Side-chain swaps in a minibinder for Serratia holo-[acyl-carrier-protein] synthase

A lone tryptophan marks this site on the target, holo-[acyl-carrier-protein] synthase from Serratia. It shares the surface with leucines, phenylalanines, several arginines and a lysine. The binder has 64 residues. Every structure and every effect on binding described here is computed, not measured.

Target sequence: MNLGVDIIDIDRVATAITRSGDKLLHRLLTDDERRELGDITHNCERVAGFWAAKEAAVKALGTGFRLGIAFHDIEVRHDELGRPFYFFSGEFARLMKARGLAQSTLSISHCRTHAIAAAAFS

Starting binder: MDIEALREILKNMDPQAALEFGDKIVEFLERKVEETGDPRWAKLDQRFFNIYMHVLLRAASSNR

Computed backbone of the complex, before any changes:
């Protein structure tokens, strides 16, 4: 059982976005994820949730953003009930397969100040 | 260029100093990608930006 948890301060995300702008958002989020955020790209709560989910994933795998793993390798999507789930690609997907990890679970929660995500792989 | 050595150096620096240094590295790598179009520069740029993301978050806490 591989488990990872991450918590991110929403105000820190807002500050980072202000400093780095579109550059940060394009490097953090896939085209599909940015489309989901749409004209609410200044909604730092949702950005922090996506970021926390990607951090939780690399913690669950035990790698961090090393070994050629990119933020785009880890995509957050939502089902018809609005429940978040992962779509993996690139080096992250390769390592999941190499380690025999075929199942993933994602949970994201927010309060006014923080976003938290939990990832479990099996 | 040893990206993982840079990660450790930046982690051990003062947050604002690390951000200033990281900004210079990002600017340099982006310029090389634009100038050359070489995928090897693009790969280094992407790997460093993973580090820079954490430098940004860490520096944001010091500006509280």
């Amino acid at each position: 059982m591989n488990l990872g948890v991450d918590i991110i301060d929403i105000d820190r995300v807002a500050t980072a976005i202000t400093r780095s702008g579109d550059k940060l958002l394009h490097r953090l989020l896939t085209d599909d994820e940015r489309r989901e955020l749409g004209d609410i790209t200044h909604n730092c709560e949702r950005v922090a949730g996506f970021w926390a989910a990607k951090e939780a994933a690399v913690k669950a795998l035990g790698t961090g953003f090393r070994l050629g793993i990119a933020f785009h390798d880890i995509e957050v999507r939502h089902d018809e009930l609005g429940r978040p789930f992962y779509f993996f690609s690139g080096e992250f997907a390769r390592l999941m397969k190499a380690r025999g990890l075929a199942q993933s679970t994602l949970s994201i929660s927010h309060c006014r100040t923080h976003a938290i995500a939990a990832a479990a792989f099996s | 260029m040893d990206i993982e050595a840079l990660r450790e150096i930046l982690k051990n620096m003062d947050p604002q100093a690390a951000l200033e240094f990281g900004d210079k590295i990002v600017e340099f790598l982006e310029r090389k990608v634009e100038e050359t179009g070489d995928p090897r520069w693009a790969k280094l740029d992407q790997r460093f930006f993973n580090i820079y993301m954490h430098v940004l978050l860490r520096a944001a806490s010091s500006n509280r």

At the start, the binder's helix 3 lies against target Trp51 and its neighbours, while helices 1 and 2 meet basic side chains. Each mutant is built on the running best and compared with it. Residues belong to the binder unless marked as the target's.

Is it true that M53A/R64Q would leave binding unaffected? Yes, predicted binding is essentially the same, and the start remains the running best. Met53 in helix 3 touches target Leu24, Leu28, Trp51 and Phe71. Alanine reaches only the two aromatic rings, which may be enough. Loop position 64 has no steady contact either way.

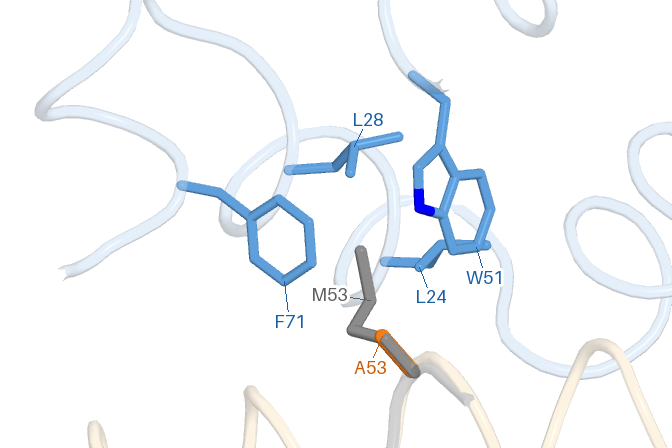
M53A beside target Leu24, Leu28, Trp51 and Phe71, with the old side chain gray, the new one orange and the target's residues blue. Dashes in these pictures mark polar contacts in a single prediction; the text goes by what most predictions agree on, which may be fewer bonds.

Does the L19Y/H54N/L56Q mutant bind more tightly than the running best? No; predicted binding is far weaker. Leu19 rests on target Arg19, Leu56 rests on target Ser20, and His54 hydrogen-bonds to target Glu55. The mutant cannot be placed reliably. The shorter asparagine might miss that hydrogen bond, but no swap can be blamed alone.

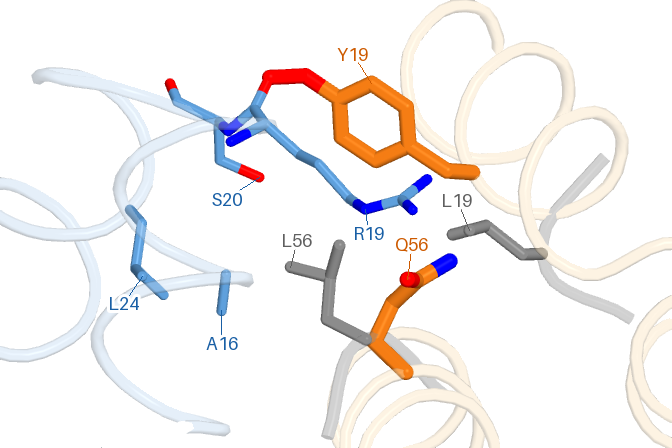
L56Q and L19Y with target Ala16, Arg19, Ser20 and Leu24.

What does L19D/D23M do to binding? It weakens predicted binding. Both helix 2 positions lie by target Arg19, which Leu19 leans on and Asp23 grazes. The swaps make acid and nonpolar side chain trade places, perhaps unsuitably, though the mutant's position is too uncertain to tell.

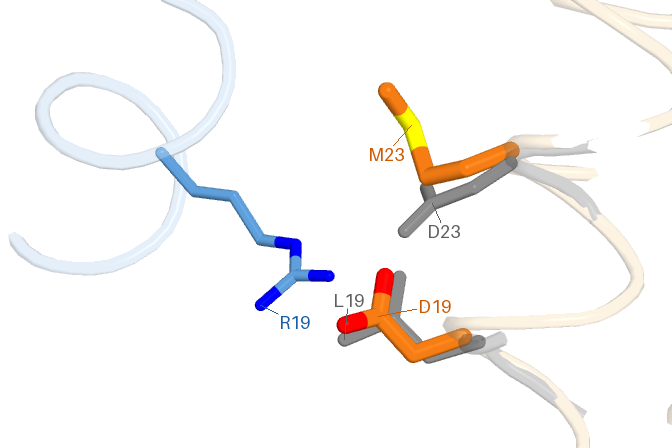
L19D and D23M near target Arg19, with the mutant laid onto the earlier design's pose.

If we make L19F/Q46I, do we lose affinity? Yes, computed affinity falls sharply. A rigid ring replaces the leucine against target Arg19, and a branched hydrocarbon replaces the polar glutamine against target Ala70. No dependable complex emerges to show which matters.

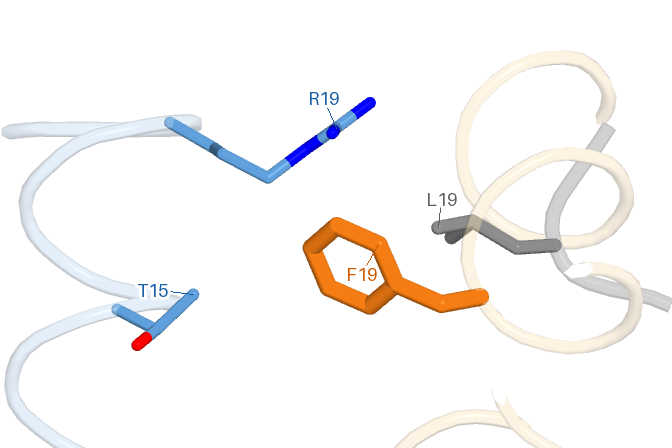
L19F beside target Thr15 and Arg19.

True or false: I9K/R47E would boost affinity? True, predicted affinity goes up, and this becomes the running best. Neither position 9 in helix 1 nor position 47 in helix 3 holds a steady contact before or after, and Arg7 loses its hydrogen bond to the backbone of target Phe65. The contacts don't explain the gain, though a more negative binder may suit this basic site.

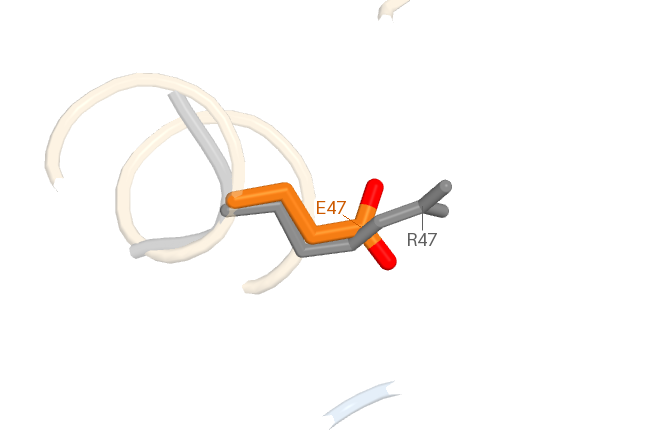
R47E, with no target residue close enough to draw.

Is it true that F49M/L56P/L57V would leave binding unaffected? No, modelled binding drops steeply, with no clear placement on the target. Phe49 lies against target Lys23, Leu24 and Arg27, Leu56 against target Arg19 and Ser20, and Leu57 against target Arg12, Val13 and Trp51. The swaps shrink this nonpolar face, and proline, lacking a backbone hydrogen-bond donor, may also bend helix 3.

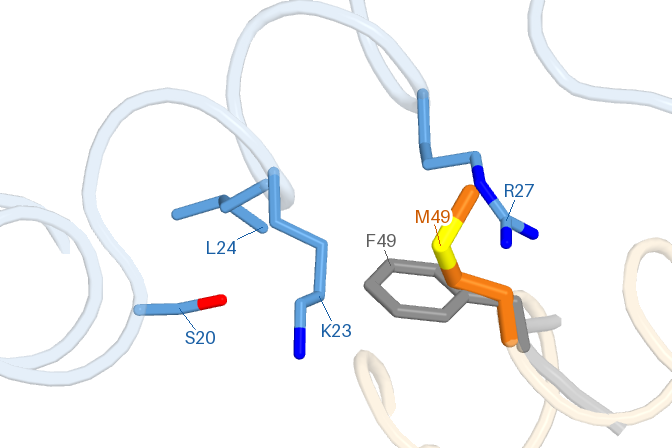
F49M laid onto the earlier design's pose, with target Ser20, Lys23, Leu24 and Arg27.

Does E4D/R7V/L19M bind the target more tightly than the running best? No; it is predicted to bind much more weakly. In helix 1, Glu4 forms a salt bridge with target Arg66, and Arg7 lies against that arginine despite their like charges. Shorter side chains may fall short of it, but the contact with target Arg19 is also edited, and the mutant's geometry is unresolved.

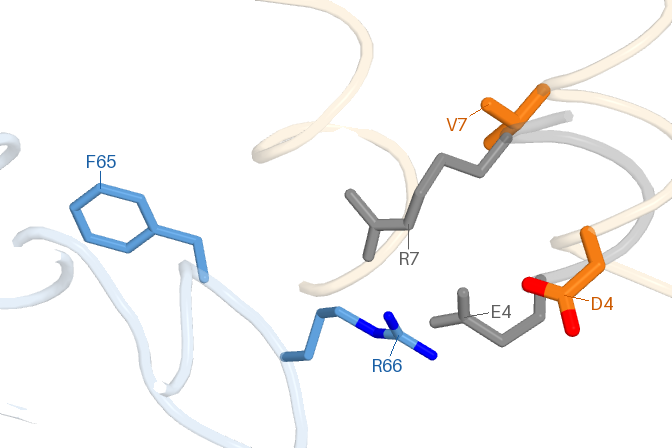
R7V and E4D with target Phe65 and Arg66.

What does Q46N/N50G do to binding? It strengthens predicted binding, and both swaps are carried forward. Asn46 keeps the contact with target Ala70 and adds a hydrogen bond to the backbone of target Gly68. Gly50 gives up hydrogen bonds to the backbone of target Phe65 and Ile69. Meanwhile Lys43 now meets target Leu67 and Gly68, and Glu47 meets target Arg66. Together, the smaller residues may let helix 3 settle against this loop.

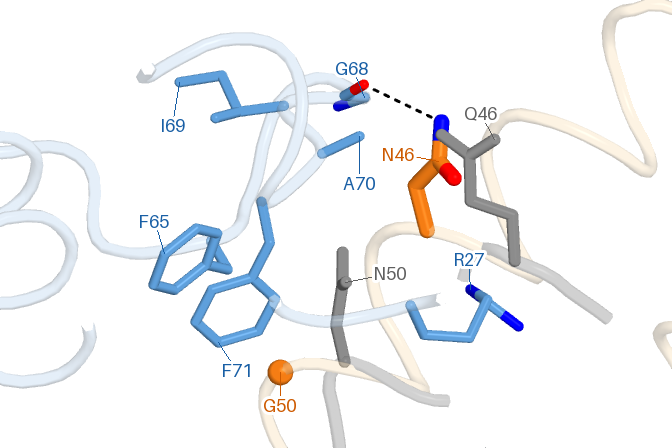
Q46N and N50G with target Phe65, Gly68, Ile69, Ala70 and Phe71.

If we make G50Y/L56K, do we lose affinity? Yes, expected affinity falls a long way, and no trustworthy arrangement is found. Gly50 only brushes target Phe65 and Phe71, yet there may be no room for a ring. Lysine also brings a charge to where Leu56 touches the nonpolar target Ala16 and Leu24.

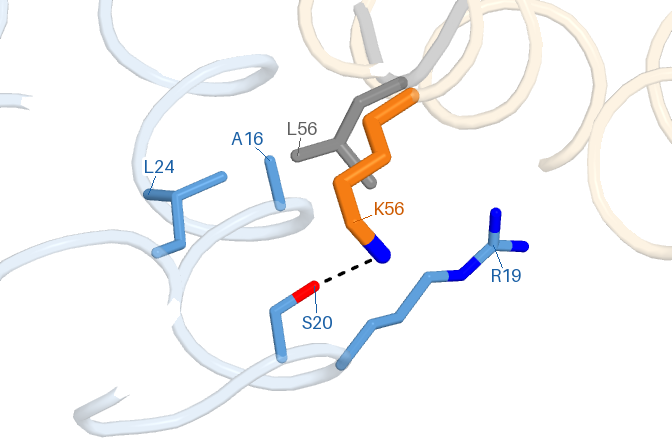
L56K among target Ala16, Arg19, Ser20 and Leu24.

True or false: E27D/M53A/R64Q would boost affinity? False; predicted affinity stays about level, and the swaps are not kept. Asp27 in helix 2 turns a glancing contact with target Lys23 into a salt bridge. Ala53 again loses target Leu24 and Leu28, while Phe49 picks up the first of them, so gains may offset losses. Position 64 still has no steady partner.

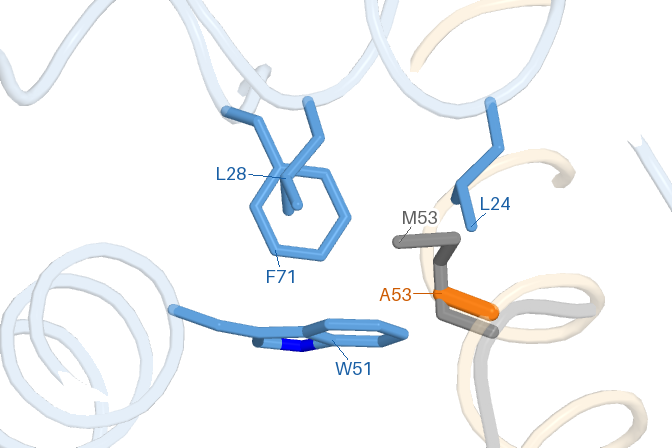
M53A facing target Leu24, Leu28, Trp51 and Phe71.

Is it true that E27D/L56F/S61E would leave binding unaffected? No, computed binding drops greatly. Phe56 keeps target Ala16 and Leu24 and adds target Arg19 and Ser20. Glu61 gains a salt bridge with target Arg12, while Asp27 only skims target Lys23. These contacts don't account for the loss; touching more of the target need not help.

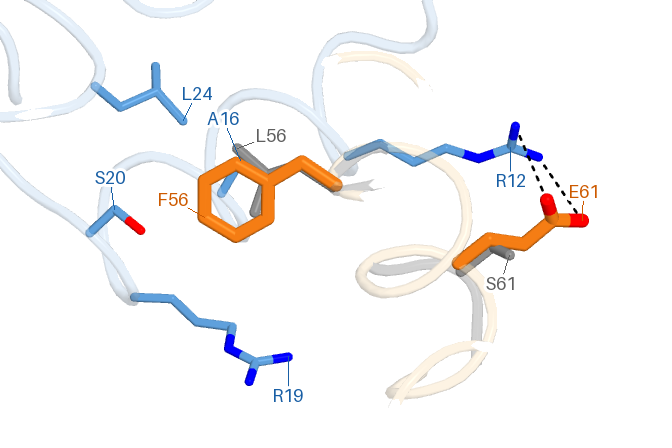
L56F and S61E with target Arg12, Ala16, Arg19, Ser20 and Leu24.

Does the E30V/L57Q mutant bind more tightly than the running best? No; modelled binding is weaker. Valine in helix 2 cannot replace the salt bridges from Glu30 to target Lys23 and Arg27. Gln57 loses target Arg12 and sets a polar side chain against target Trp51. Either change could be costly.

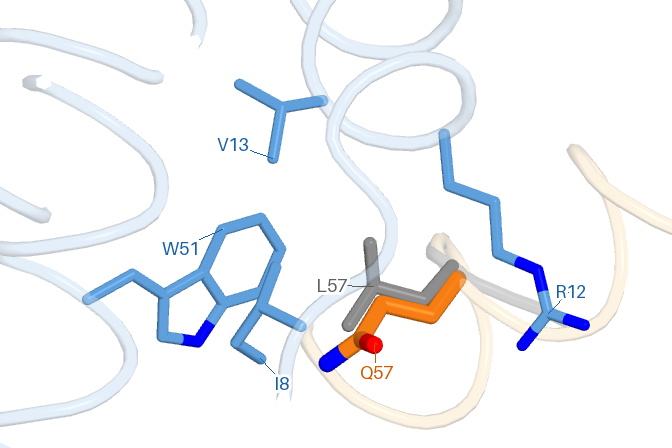
L57Q with target Ile8, Arg12, Val13 and Trp51.

What does L19F/L57Y/A60H do to binding? It weakens predicted binding severely. Phe19 still meets target Arg19. Tyr57 leaves target Trp51 for target Ile8 and gains a backbone hydrogen bond with target Arg12, while His60 loses the alanine's contact with target Thr15. Leu56 and Ser61 shed contacts too, suggesting that the rings crowd the end of helix 3.

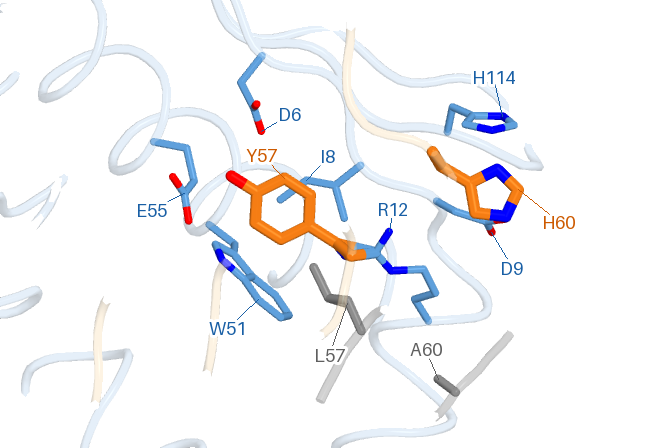
L57Y and A60H with target residues including Ile8, Arg12 and Trp51.

If we make N46W/G50R/L56M, do we lose affinity? Yes, predicted affinity falls heavily, leaving no reliable pose. The swaps remove the asparagine bonded to target Gly68, alter the side chain against target Ala16 and Leu24, and put two large residues beside the target's loop. Crowding there is a plausible cause.

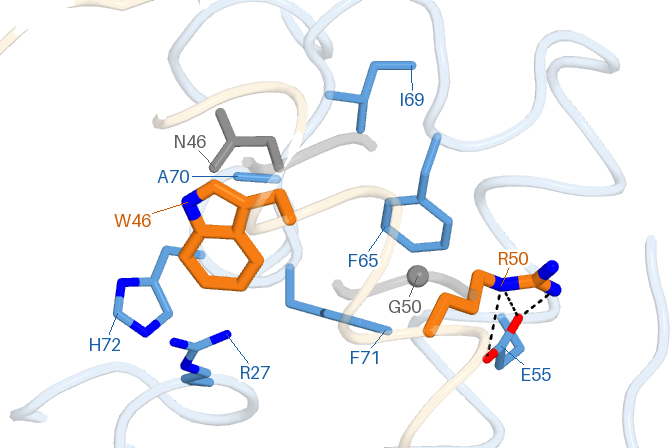
N46W and G50R with target residues including Phe65, Ile69, Ala70 and Phe71.

True or false: V26L/D45V would boost affinity? False; computed affinity goes far down. Leu26 in helix 2 now lies against target Arg27, but Val45 in helix 3 loses the aspartate's salt bridge to that arginine. Nonpolar contact seems a poor substitute for pairing its charge.

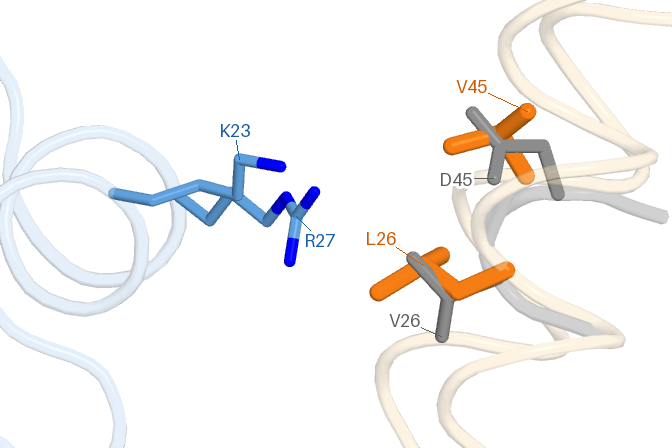
V26L and D45V beside target Lys23 and Arg27.

Is it true that Q16F/L19A/S61A would leave binding unaffected? No, predicted binding rises, making this the running best. In helix 2, Phe16 loses the glutamine's faint contact with target Arg19, and Ala19 only grazes that arginine, which Leu56 now reaches. Ala61 touches target Arg12 as serine did. The contacts offer no clear cause, though alanine's preference for helices may contribute.

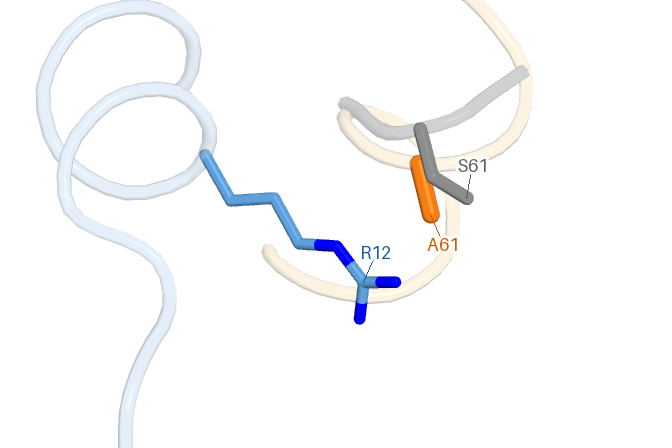
S61A next to target Arg12.

Does F49Q/L56Y bind more tightly than the running best? No; expected binding is far weaker, and the mutant has no well-defined position. Glutamine removes the ring lying against target Arg27 and Phe71, while tyrosine adds bulk where Leu56 meets target Arg19 and Leu24. Either might spoil the fit of helix 3.

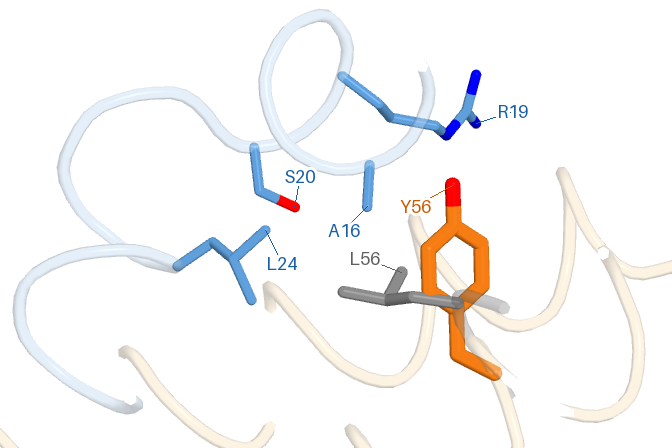
L56Y with target Ala16, Arg19, Ser20 and Leu24.

What does E20N/D23N do to binding? It weakens modelled binding. Two helix 2 acids become neutral, removing the salt bridge from Asp23 to target Arg19 and the light touch of Glu20. Leu56 loses that arginine as well. Negative charge here probably helps.

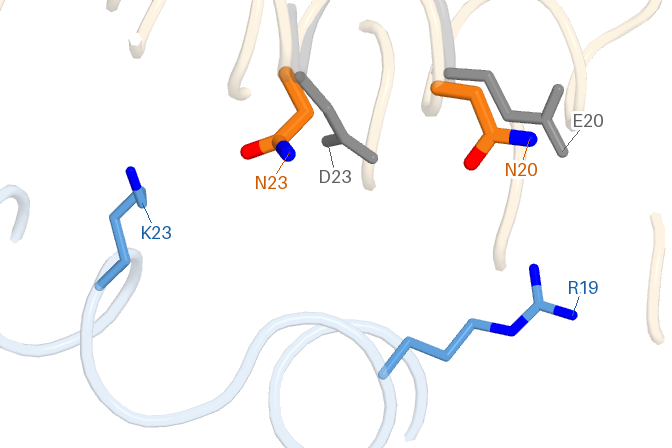
D23N and E20N near target Arg19 and Lys23.

If we make E20P/F49Y, do we lose affinity? Yes, predicted affinity falls steeply. Tyr49 keeps target Arg27 but loses target Phe71, and Glu47 loses its hydrogen bonds to the backbone of target Leu67 and Gly68. Pro20 still brushes target Arg19. The added hydroxyl may shift helix 3, or proline may distort helix 2.

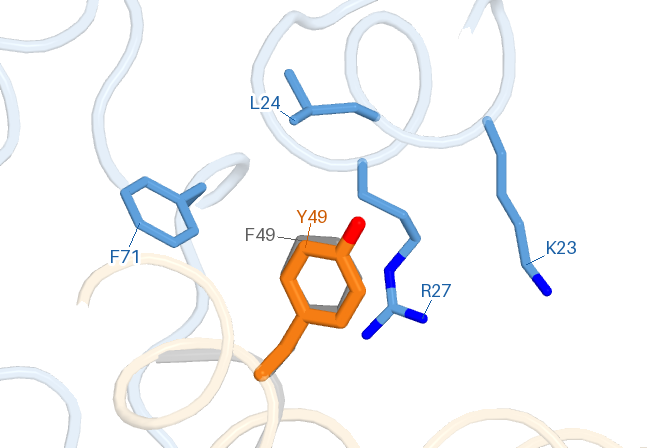
F49Y with target Lys23, Leu24, Arg27 and Phe71.

The best design overall carries I9K/Q16F/L19A/Q46N/R47E/N50G/S61A. It is predicted to bind far better than the start, with a confidently modelled interface.

Final binder: MDIEALREKLKNMDPFAAAEFGDKIVEFLERKVEETGDPRWAKLDNEFFGIYMHVLLRAAASNR

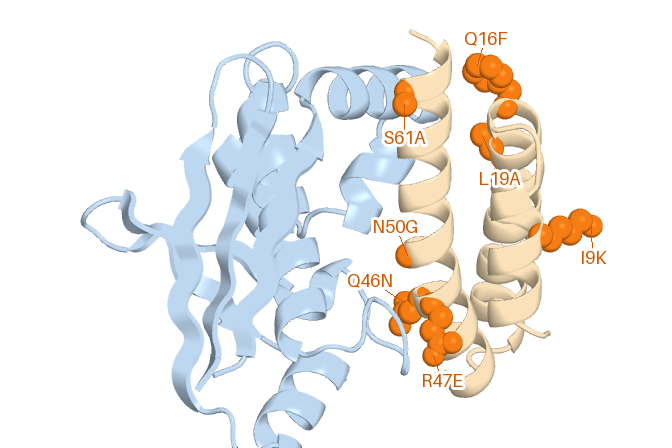
The final complex, with the target pale blue, the binder pale orange and the side chains that differ from the start as orange spheres.

What does this target want from a binder? The predictions favor a nonpolar face on helix 3: Phe49 against target Arg27 and Phe71, Leu56 against target Arg19 and Leu24, and Leu57 against target Arg12 and Trp51. Position 53 accepts methionine or alanine. Beside the target's loop they favor Asn46 together with Gly50, with Asn46 and Glu47 hydrogen-bonding to its backbone.

Around that face, they favor acids paired with the target's basic residues: Asp23 with target Arg19, Glu30 with target Lys23 and Arg27, and Asp45 with target Arg27. The final model also pairs Glu4 with target Arg66 and His54 with target Glu55, and has alanines at 19, 60 and 61.

The predictions disfavor neutralizing the acids at 23, 30 and 45, bulk at 50, rings at 19, 56, 57 or 60, and proline within helices. Because these swaps all come in combinations, each warning about a single position is an inference.